The target was a biotin-dependent enzyme from Pseudomonadota.

Target sequence: MIPVVIPADLWEGEIEGAVSAWLFADGDAVRAGDLIAEVMVEKTSFDVTAPAAGILRIRVPAEQPFKRGSIIAAIA

Starting nanobody, numbered sequentially rather than by an antibody scheme: QVQLVETGGGLVQAGGSLRLSCAASGNIRSFDLLGWYRQAPGKQRELVAAILKTGDLDYADSVQGRFTISRDNAKNAVYLQMNSLTPEDTAVYFCNALKVNPANMSVLGNYWGQGTQVTVSS

Structure prediction before any mutation:
């Protein structure tokens, strides 16, 4: 299992991000490098790719706020 | 190249406590996640506890309130205090460090220790 960690350096301060779209569903198979989510922070978007091949386990649903540096999913 | 070495595993009776230590050869402040995983026989390895780069802590539901992860930056070490142990906690425990490239979110490094056995008898 490899956690999908949003790097703490991706933005600064205490502002929270949110997943604007999950491009795969919970339980879907993904390959390393697949675009799995888009994260939005103050009108800036960031692409999230799968760190490994495996089964996507979504931890943070779309539109739920999360702090920078958080785990939002895992690849099992 | 980062090396991680776990110590502190052993045999303990149910209700007992153990403290695991993980010594790192690299600067632990630079990792996006420092964590403890465990793997019981016939089961998949699972994340038990993590320290995120922000200092926030994350725990599996099954250990919340019983286990405490901490780090000592001066000693370059990560610890897992395990209290109120049950036989279901029996597993090999692995220290892990993950570094992610903030420019493209790819994994720059995913480092594992060799593991330490924890056995909880009833």
């Amino acid at each position: 299992m490899i956690p999908v960690v949003i790097p703490a350096d991706l933005w600064e301060g205490e502002i929270e991000g949110a997943v604007s779209a999950w491009l795969f569903a919970d339980g879907d198979a993904v390959r390393a490098g697949d675009l799995i989510a888009e994260v939005m922070v103050e009108k800036t978007s960031f692409d999230v790719t799968a760190p490994a091949a495996g089964i996507l386990r979504i931890r943070v649903p779309a539109e739920q706020p999360f702090k920078r540096g958080s785990i939002i999913a895992a690849i099992a | 190249q980062v090396q991680l070495v776990e110590t502190g595993g052993g045999l303990v009776q149910a209700g007992g406590s153990l403290r695991l230590s993980c010594a790192a050869s690299g600067n632990i402040r630079s990792f996006d996640l420092l964590g403890w995983y465990r793997q019981a026989p016939g089961k998949q390895r699972e994340l038990v506890a993590a320290i995120l780069k922000t200092g926030d802590l994350d725990y599996a539901d099954s250990v919340q309130g019983r286990f405490t992860i901490s780090r000592d930056n001066a000693k370059n070490a990560v610890y897992l205090q395990m209290n109120s142990l049950t036989p279901e906690d029996t597993a090999v425990y692995f220290c892990n460090a993950l570094k992610v490239n903030p420019a493209n979110m790819s994994v720059l490094g995913n480092y594992w220790g060799q593991g330490t056995q924890v056995t909880v008898s009833s």

All structures and the effects of all substitutions were predicted by computation, not measured.

## Variant 1: Val107Ile

Val107, in the nanobody's CDR3 loop, rested against target Pro51. Replacing it with isoleucine gave a predicted gain, and this variant became the parent sequence. Ile107 touched the same proline, so its extra methyl group probably filled out an existing hydrophobic contact.

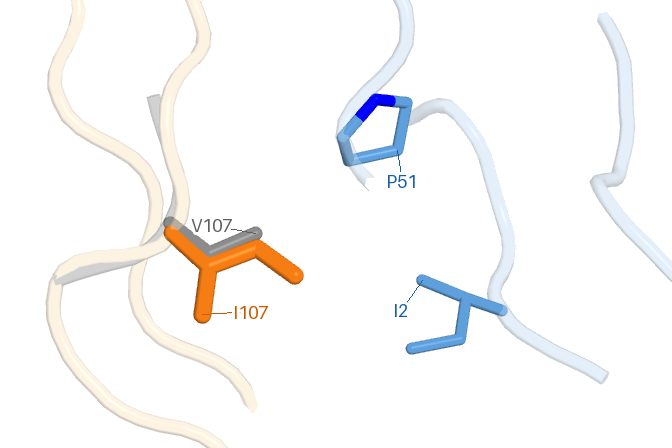
Val107Ile beside target Ile2 and Pro51, with the old side chain in gray, the new one in orange and target residues in blue. These views use one predicted model apiece and draw its polar contacts as dashes; the discussion ignores those that don't recur across predictions.

## Variant 2: Leu52Ile and Asp56Gln

In CDR2, Leu52 lay against target Ile71, and Asp56 formed a salt bridge with target Lys67. The double substitution underperformed the parent sequence in silico and was dropped. Ile52 met target Gly69 instead, while Gln56 only grazed Lys67 and Ser70. Losing the charge pair is a plausible cause, though the two effects were not separated.

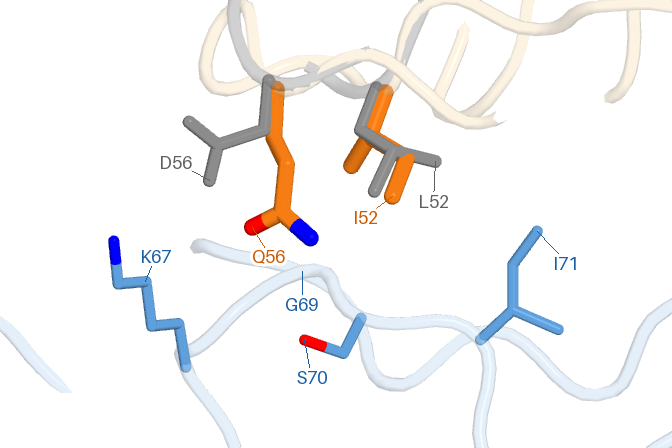
Leu52Ile and Asp56Gln with target Lys67, Gly69, Ser70 and Ile71.

## Variant 3: Asp56Tyr

Here Asp56, the binder's partner for target Lys67, was changed alone. The result was a predicted loss, and the parent sequence stayed. Tyr56 leaned on Lys67, but contact with a neutral ring apparently did not make up for the salt bridge.

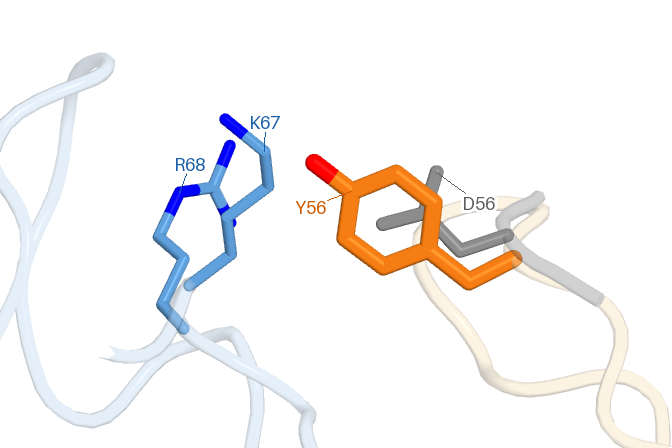
Asp56Tyr with target Lys67 and Arg68.

## Variant 4: Asp32Phe and Leu98Phe

Asp32 in CDR1 sat near another negative charge, target Asp9, and Leu98 in CDR3 contacted target Pro3. Putting phenylalanine at both brought a large predicted loss, and neither was kept. The binder could no longer be placed reliably on the target. Any relief of charge repulsion may have been outweighed by the bulk of one or both rings.

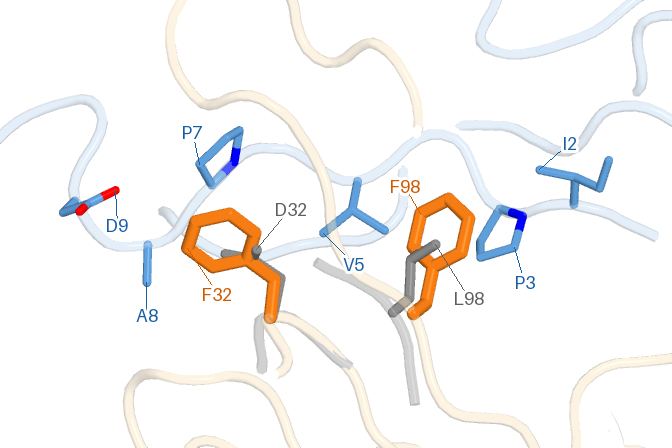
Asp32Phe and Leu98Phe with target residues including Pro3, Val5 and Asp9.

## Variant 5: Met105Trp

Met105 in CDR3 nestled among target Pro7, Leu10 and Val48. With tryptophan there, the variant fell far below the parent sequence in silico and was discarded. No dependable binding geometry emerged. A flexible methionine can bend to fit a hydrophobic patch, whereas the rigid indole may have been too large.

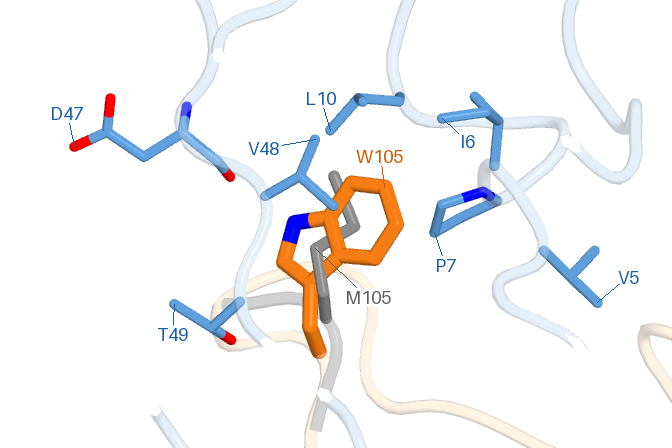
Met105Trp amid target residues including Pro7, Leu10 and Val48.

## Variant 6: Pro102Tyr

Pro102 in CDR3 touched target Pro7. Tyrosine caused a large predicted loss and was not carried forward. The binder's position became uncertain, so crowding by the much larger side chain is only a possible explanation.

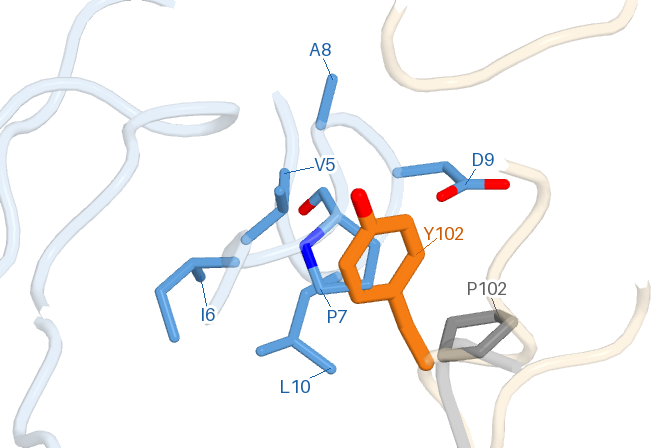
Pro102Tyr laid onto the parent sequence's pose, near target Val5 through Leu10.

## Variant 7: Leu98Ile

Binder Leu98, which contacted target Pro3, was exchanged for its isomer. This variant underperformed heavily in silico, so leucine stayed. There was no reliable complex to inspect. Isoleucine branches closer to the backbone, which suggests that shape mattered here beyond hydrophobicity.

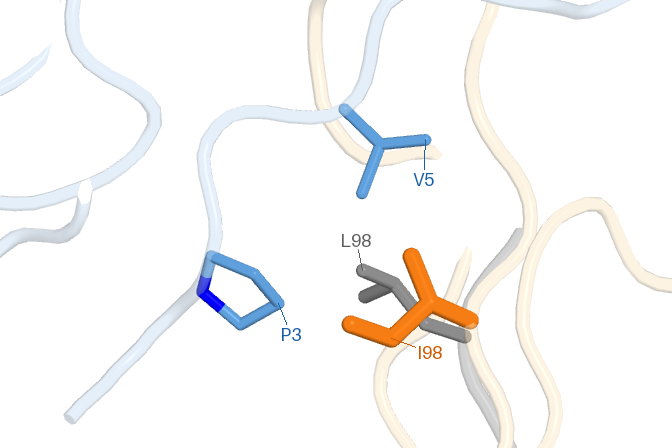
Leu98Ile with target Pro3 and Val5.

## Variant 8: Leu52Val

Binder Leu52, lying against target Ile71, was shortened to valine. The prediction was essentially unchanged, and the parent sequence was retained. Val52 contacted target Gly69, while binder Asp58 picked up a contact with Ile71, perhaps compensating for the shorter side chain.

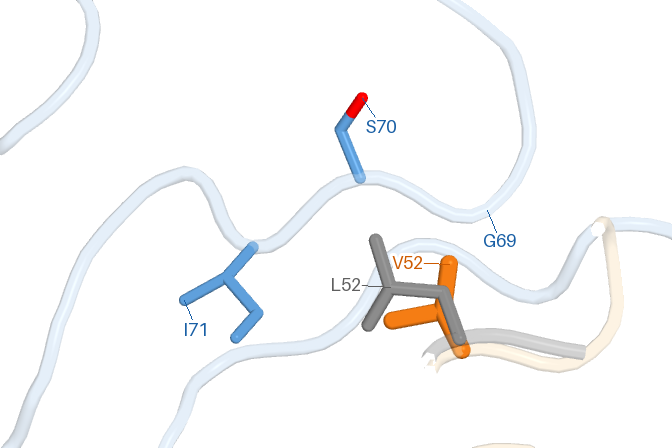
Leu52Val with target Gly69, Ser70 and Ile71.

## Variant 9: Leu52Pro and Asn110Leu

This pair altered binder Leu52, the neighbor of target Ile71, and CDR3 Asn110, which only brushed target Ile2. A predicted loss followed, and both substitutions were set aside. The complex was too uncertain to assign contacts. Proline lacks a backbone amide hydrogen and might have distorted CDR2, but Leu110 could also have been responsible.

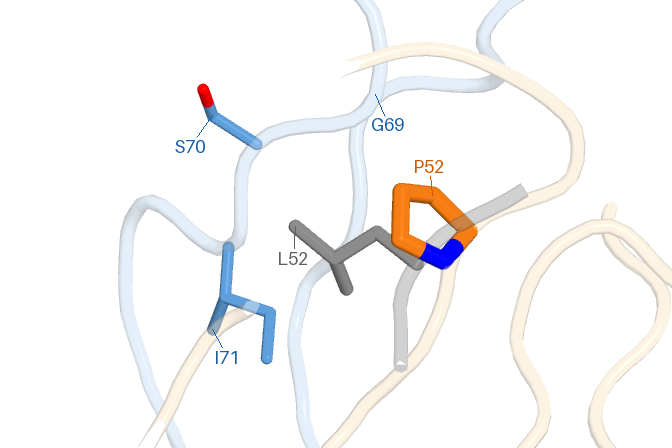
Leu52Pro with target Gly69, Ser70 and Ile71.

## Variant 10: Pro102Ala

Binder Pro102, in contact with target Pro7, became alanine. The variant roughly matched the parent sequence in silico and was not adopted. Ala102 still reached Pro7, although binder Met105 lost touch with target Leu10. Read alongside Pro102Tyr, this suggests that small size mattered more than the proline ring.

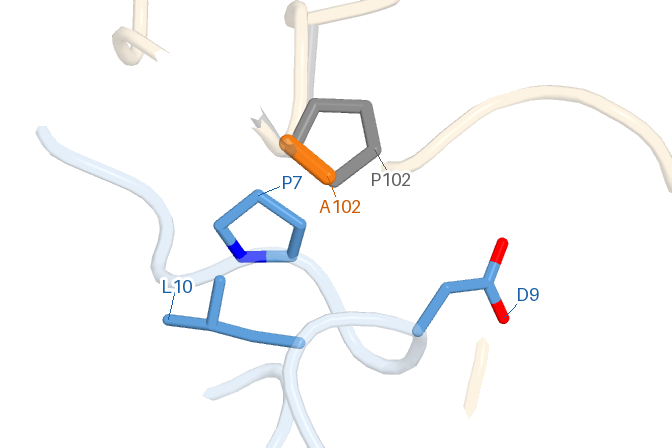
Pro102Ala with target Pro7, Asp9 and Leu10.

## Variant 11: Gly109Gln

Gly109 in CDR3 had no consistent contact with the target. Glutamine produced a large predicted gain and joined Ile107 in the parent sequence. Gln109 had no lasting partner on the target either, and contacts disappeared between binder Leu33 and target Val5 and between binder Pro102 and target Pro7. The contacts therefore do not explain the gain. Replacing a flexible glycine may have steadied the loop.

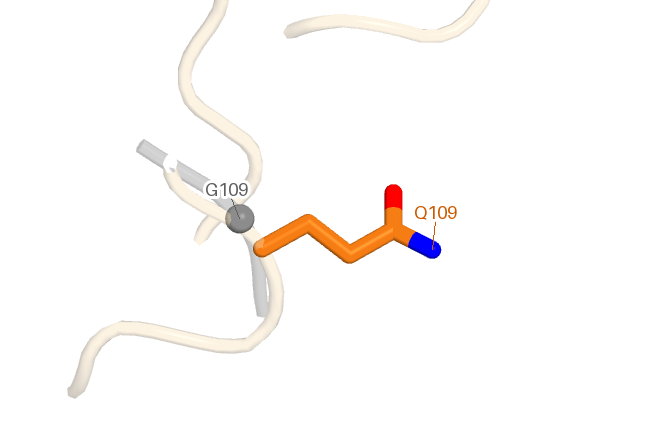
Gly109Gln, with no target residue near enough to be drawn.

## Variant 12: Asp56Tyr and Asp58Tyr

In CDR2, Asp56 and Asp58 formed salt bridges with target Lys67 and Arg59, respectively. The variant with two tyrosines outperformed by a wide margin in silico and became the parent sequence.

Tyr56 now hydrogen-bonded to target Arg59 and the backbone of Ile71, while lying against Ser70 and Ile71. Tyr58 contacted target Met1, Arg59 and Ile71. The binder's framework joined in, with Tyr37 hydrogen-bonding to the backbone of target Met1 and Leu47 touching the same residue. Binder Leu33 traded target Ile71 for Val5, binder Thr54 left target Arg68, and binder Leu98 loosened from target Pro3.

Tyrosine offers both a broad ring and a hydrogen-bonding hydroxyl, which likely suited this mixed polar and hydrophobic surface. Asp56Tyr alone had been a predicted loss in an earlier parent sequence, so its effect may depend on Tyr58 or Gln109. Asp58Tyr was never tried alone, and the credit belongs to the pair.

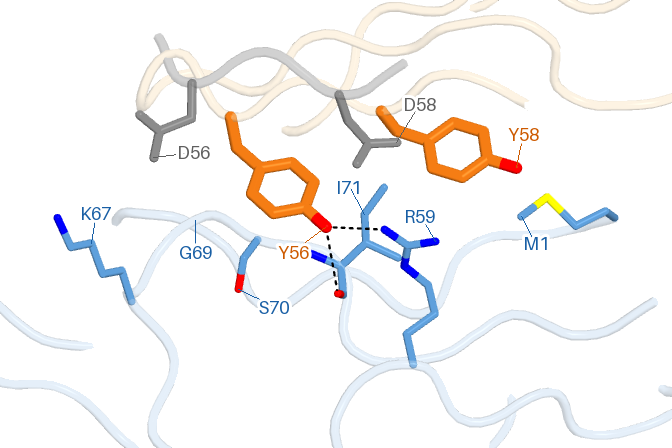
Asp56Tyr and Asp58Tyr with target residues including Met1, Arg59, Lys67, Ser70 and Ile71.

## Variant 13: Leu98Tyr and Ser106Pro

In CDR3, Leu98 now only skimmed target Pro3 and Val5, and Ser106 lightly touched target Thr49. Substituting both led to a large predicted loss, leaving the parent sequence in place. The binder had no well-defined placement. The larger ring or the proline's backbone constraint could have disturbed the loop, since even residues with little target contact can support its shape.

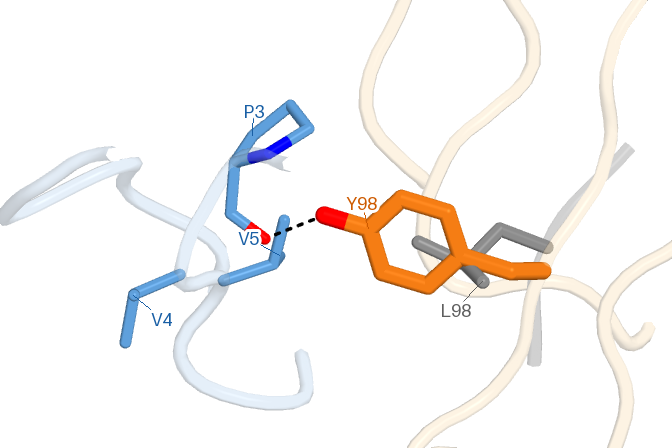
Leu98Tyr with target Pro3, Val4 and Val5.

## Variant 14: Lys53Leu

Lys53 in CDR2 rested on target Ala8. Leucine made no appreciable difference in silico, and lysine was kept. Leu53 made the same contact, suggesting that lysine's hydrocarbon stem mattered more there than its charge.

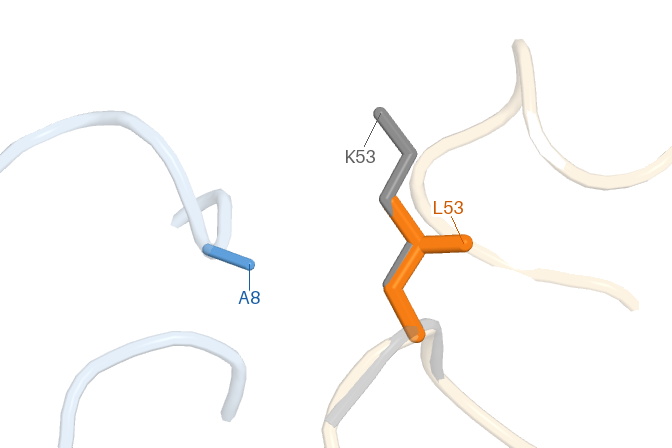
Lys53Leu with target Ala8.

## Variant 15: Met105Thr

In the current parent sequence, Met105 contacted target Ile6, Pro7, Leu10 and Val48. The threonine variant underperformed severely in silico and was dropped. No trustworthy arrangement of the two proteins was found. Short, branched and polar, threonine was probably unable to fill this hydrophobic patch.

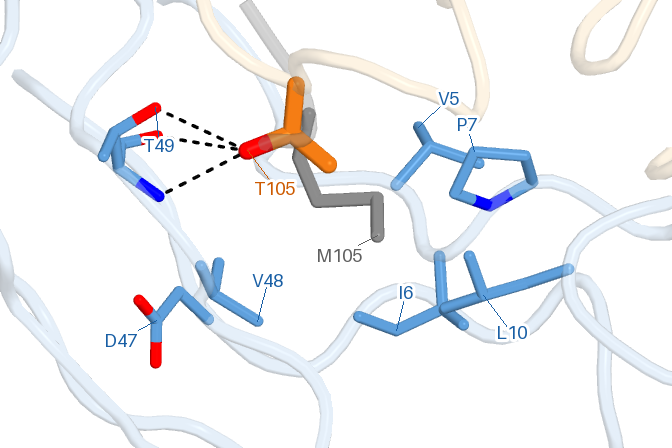
Met105Thr amid target residues including Ile6, Pro7, Leu10 and Val48.

## Variant 16: Asn104Tyr

Asn104 in CDR3 used its backbone to hydrogen-bond with target Thr49. Tyrosine gave a predicted loss and was not retained. Yet the backbone bonds survived, Tyr104 lay against target Asp47 and Thr49, and binder Val100 gained a contact with target Val5. These contacts do not account for the loss; asparagine may simply have suited the local backbone conformation better.

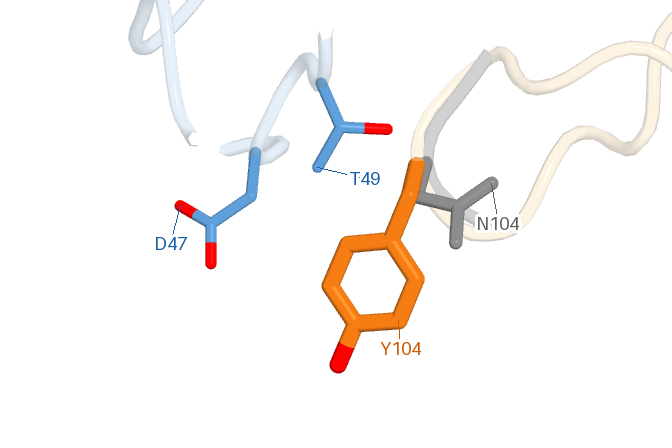
Asn104Tyr with target Asp47 and Thr49.

## Variant 17: Asp32Thr and Tyr56Met

Binder Asp32 still sat near target Asp9, while binder Tyr56 engaged target Arg59, Ser70 and Ile71. The predicted loss from changing both was large, and the parent sequence stood. New contacts could not be read from the uncertain complex. Methionine cannot reproduce tyrosine's hydroxyl bonds, which is one plausible cause. However, both variants that removed Asp32 fared poorly, so that residue may matter too.

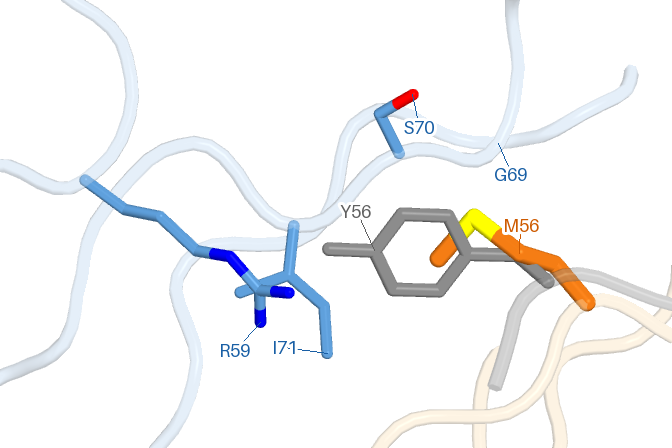
Tyr56Met with target Arg59, Gly69, Ser70 and Ile71.

## Variant 18: Met105Phe

Binder Met105, set among target Ile6, Pro7, Leu10 and Val48, was replaced by phenylalanine. The variant greatly underperformed in silico, so methionine remained. Phe105 kept those partners and added target Phe46 and Asp47, while binder Leu52 reached target Val5. The wider contact does not explain the loss. Together with the tryptophan and threonine results, it suggests that the site preferred a long, slender, flexible side chain.

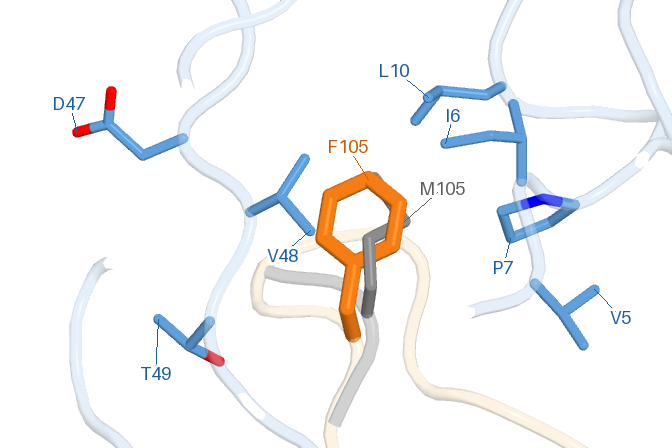
Met105Phe amid target residues including Ile6, Pro7, Leu10, Asp47 and Val48.

## What the predictions favor

The best design was variant 12, carrying Asp56Tyr, Asp58Tyr, Val107Ile and Gly109Gln. It far outperformed the starting nanobody in silico, and its interface was predicted with confidence.

Final sequence: QVQLVETGGGLVQAGGSLRLSCAASGNIRSFDLLGWYRQAPGKQRELVAAILKTGYLYYADSVQGRFTISRDNAKNAVYLQMNSLTPEDTAVYFCNALKVNPANMSILQNYWGQGTQVTVSS

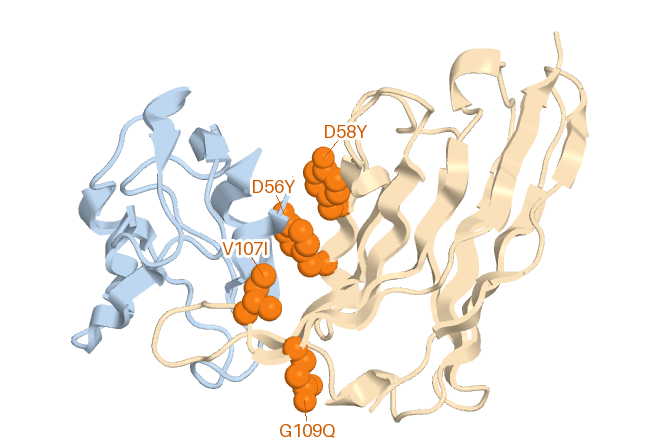
The whole final complex, with the target in pale blue, the binder in pale orange and the side chains that differ from the start as orange spheres.

In CDR2, the predictions favor tyrosines together at 56 and 58, covering target Met1, Arg59, Ser70 and Ile71 with ring contacts and hydrogen bonds. In the final model, binder Leu52 and Thr54 extended this contact across target Gly69, while binder Leu33, Tyr37 and Leu47 met the target's N-terminal stretch. Valine at binder position 52 and leucine at 53 were tolerated without predicted benefit.

In CDR3, they favor methionine at 105 against target Ile6, Pro7, Leu10 and Val48, isoleucine at 107 against target Pro51, and asparagine at 104, whose backbone paired with target Thr49. Binder Val100 added a contact with target Pro7. Glutamine at 109, leucine at 98 and a small residue at 102 are also preferred in the binder, despite little direct contact in the final model.

The predictions argue against aromatic rings or threonine at binder position 105, tyrosine at 102 or 104, and even the conservative isoleucine at 98. Prolines at 52 and 106, rings at 98 and replacements of Asp32 appeared only in underperforming pairs, so they call for caution without being individually to blame.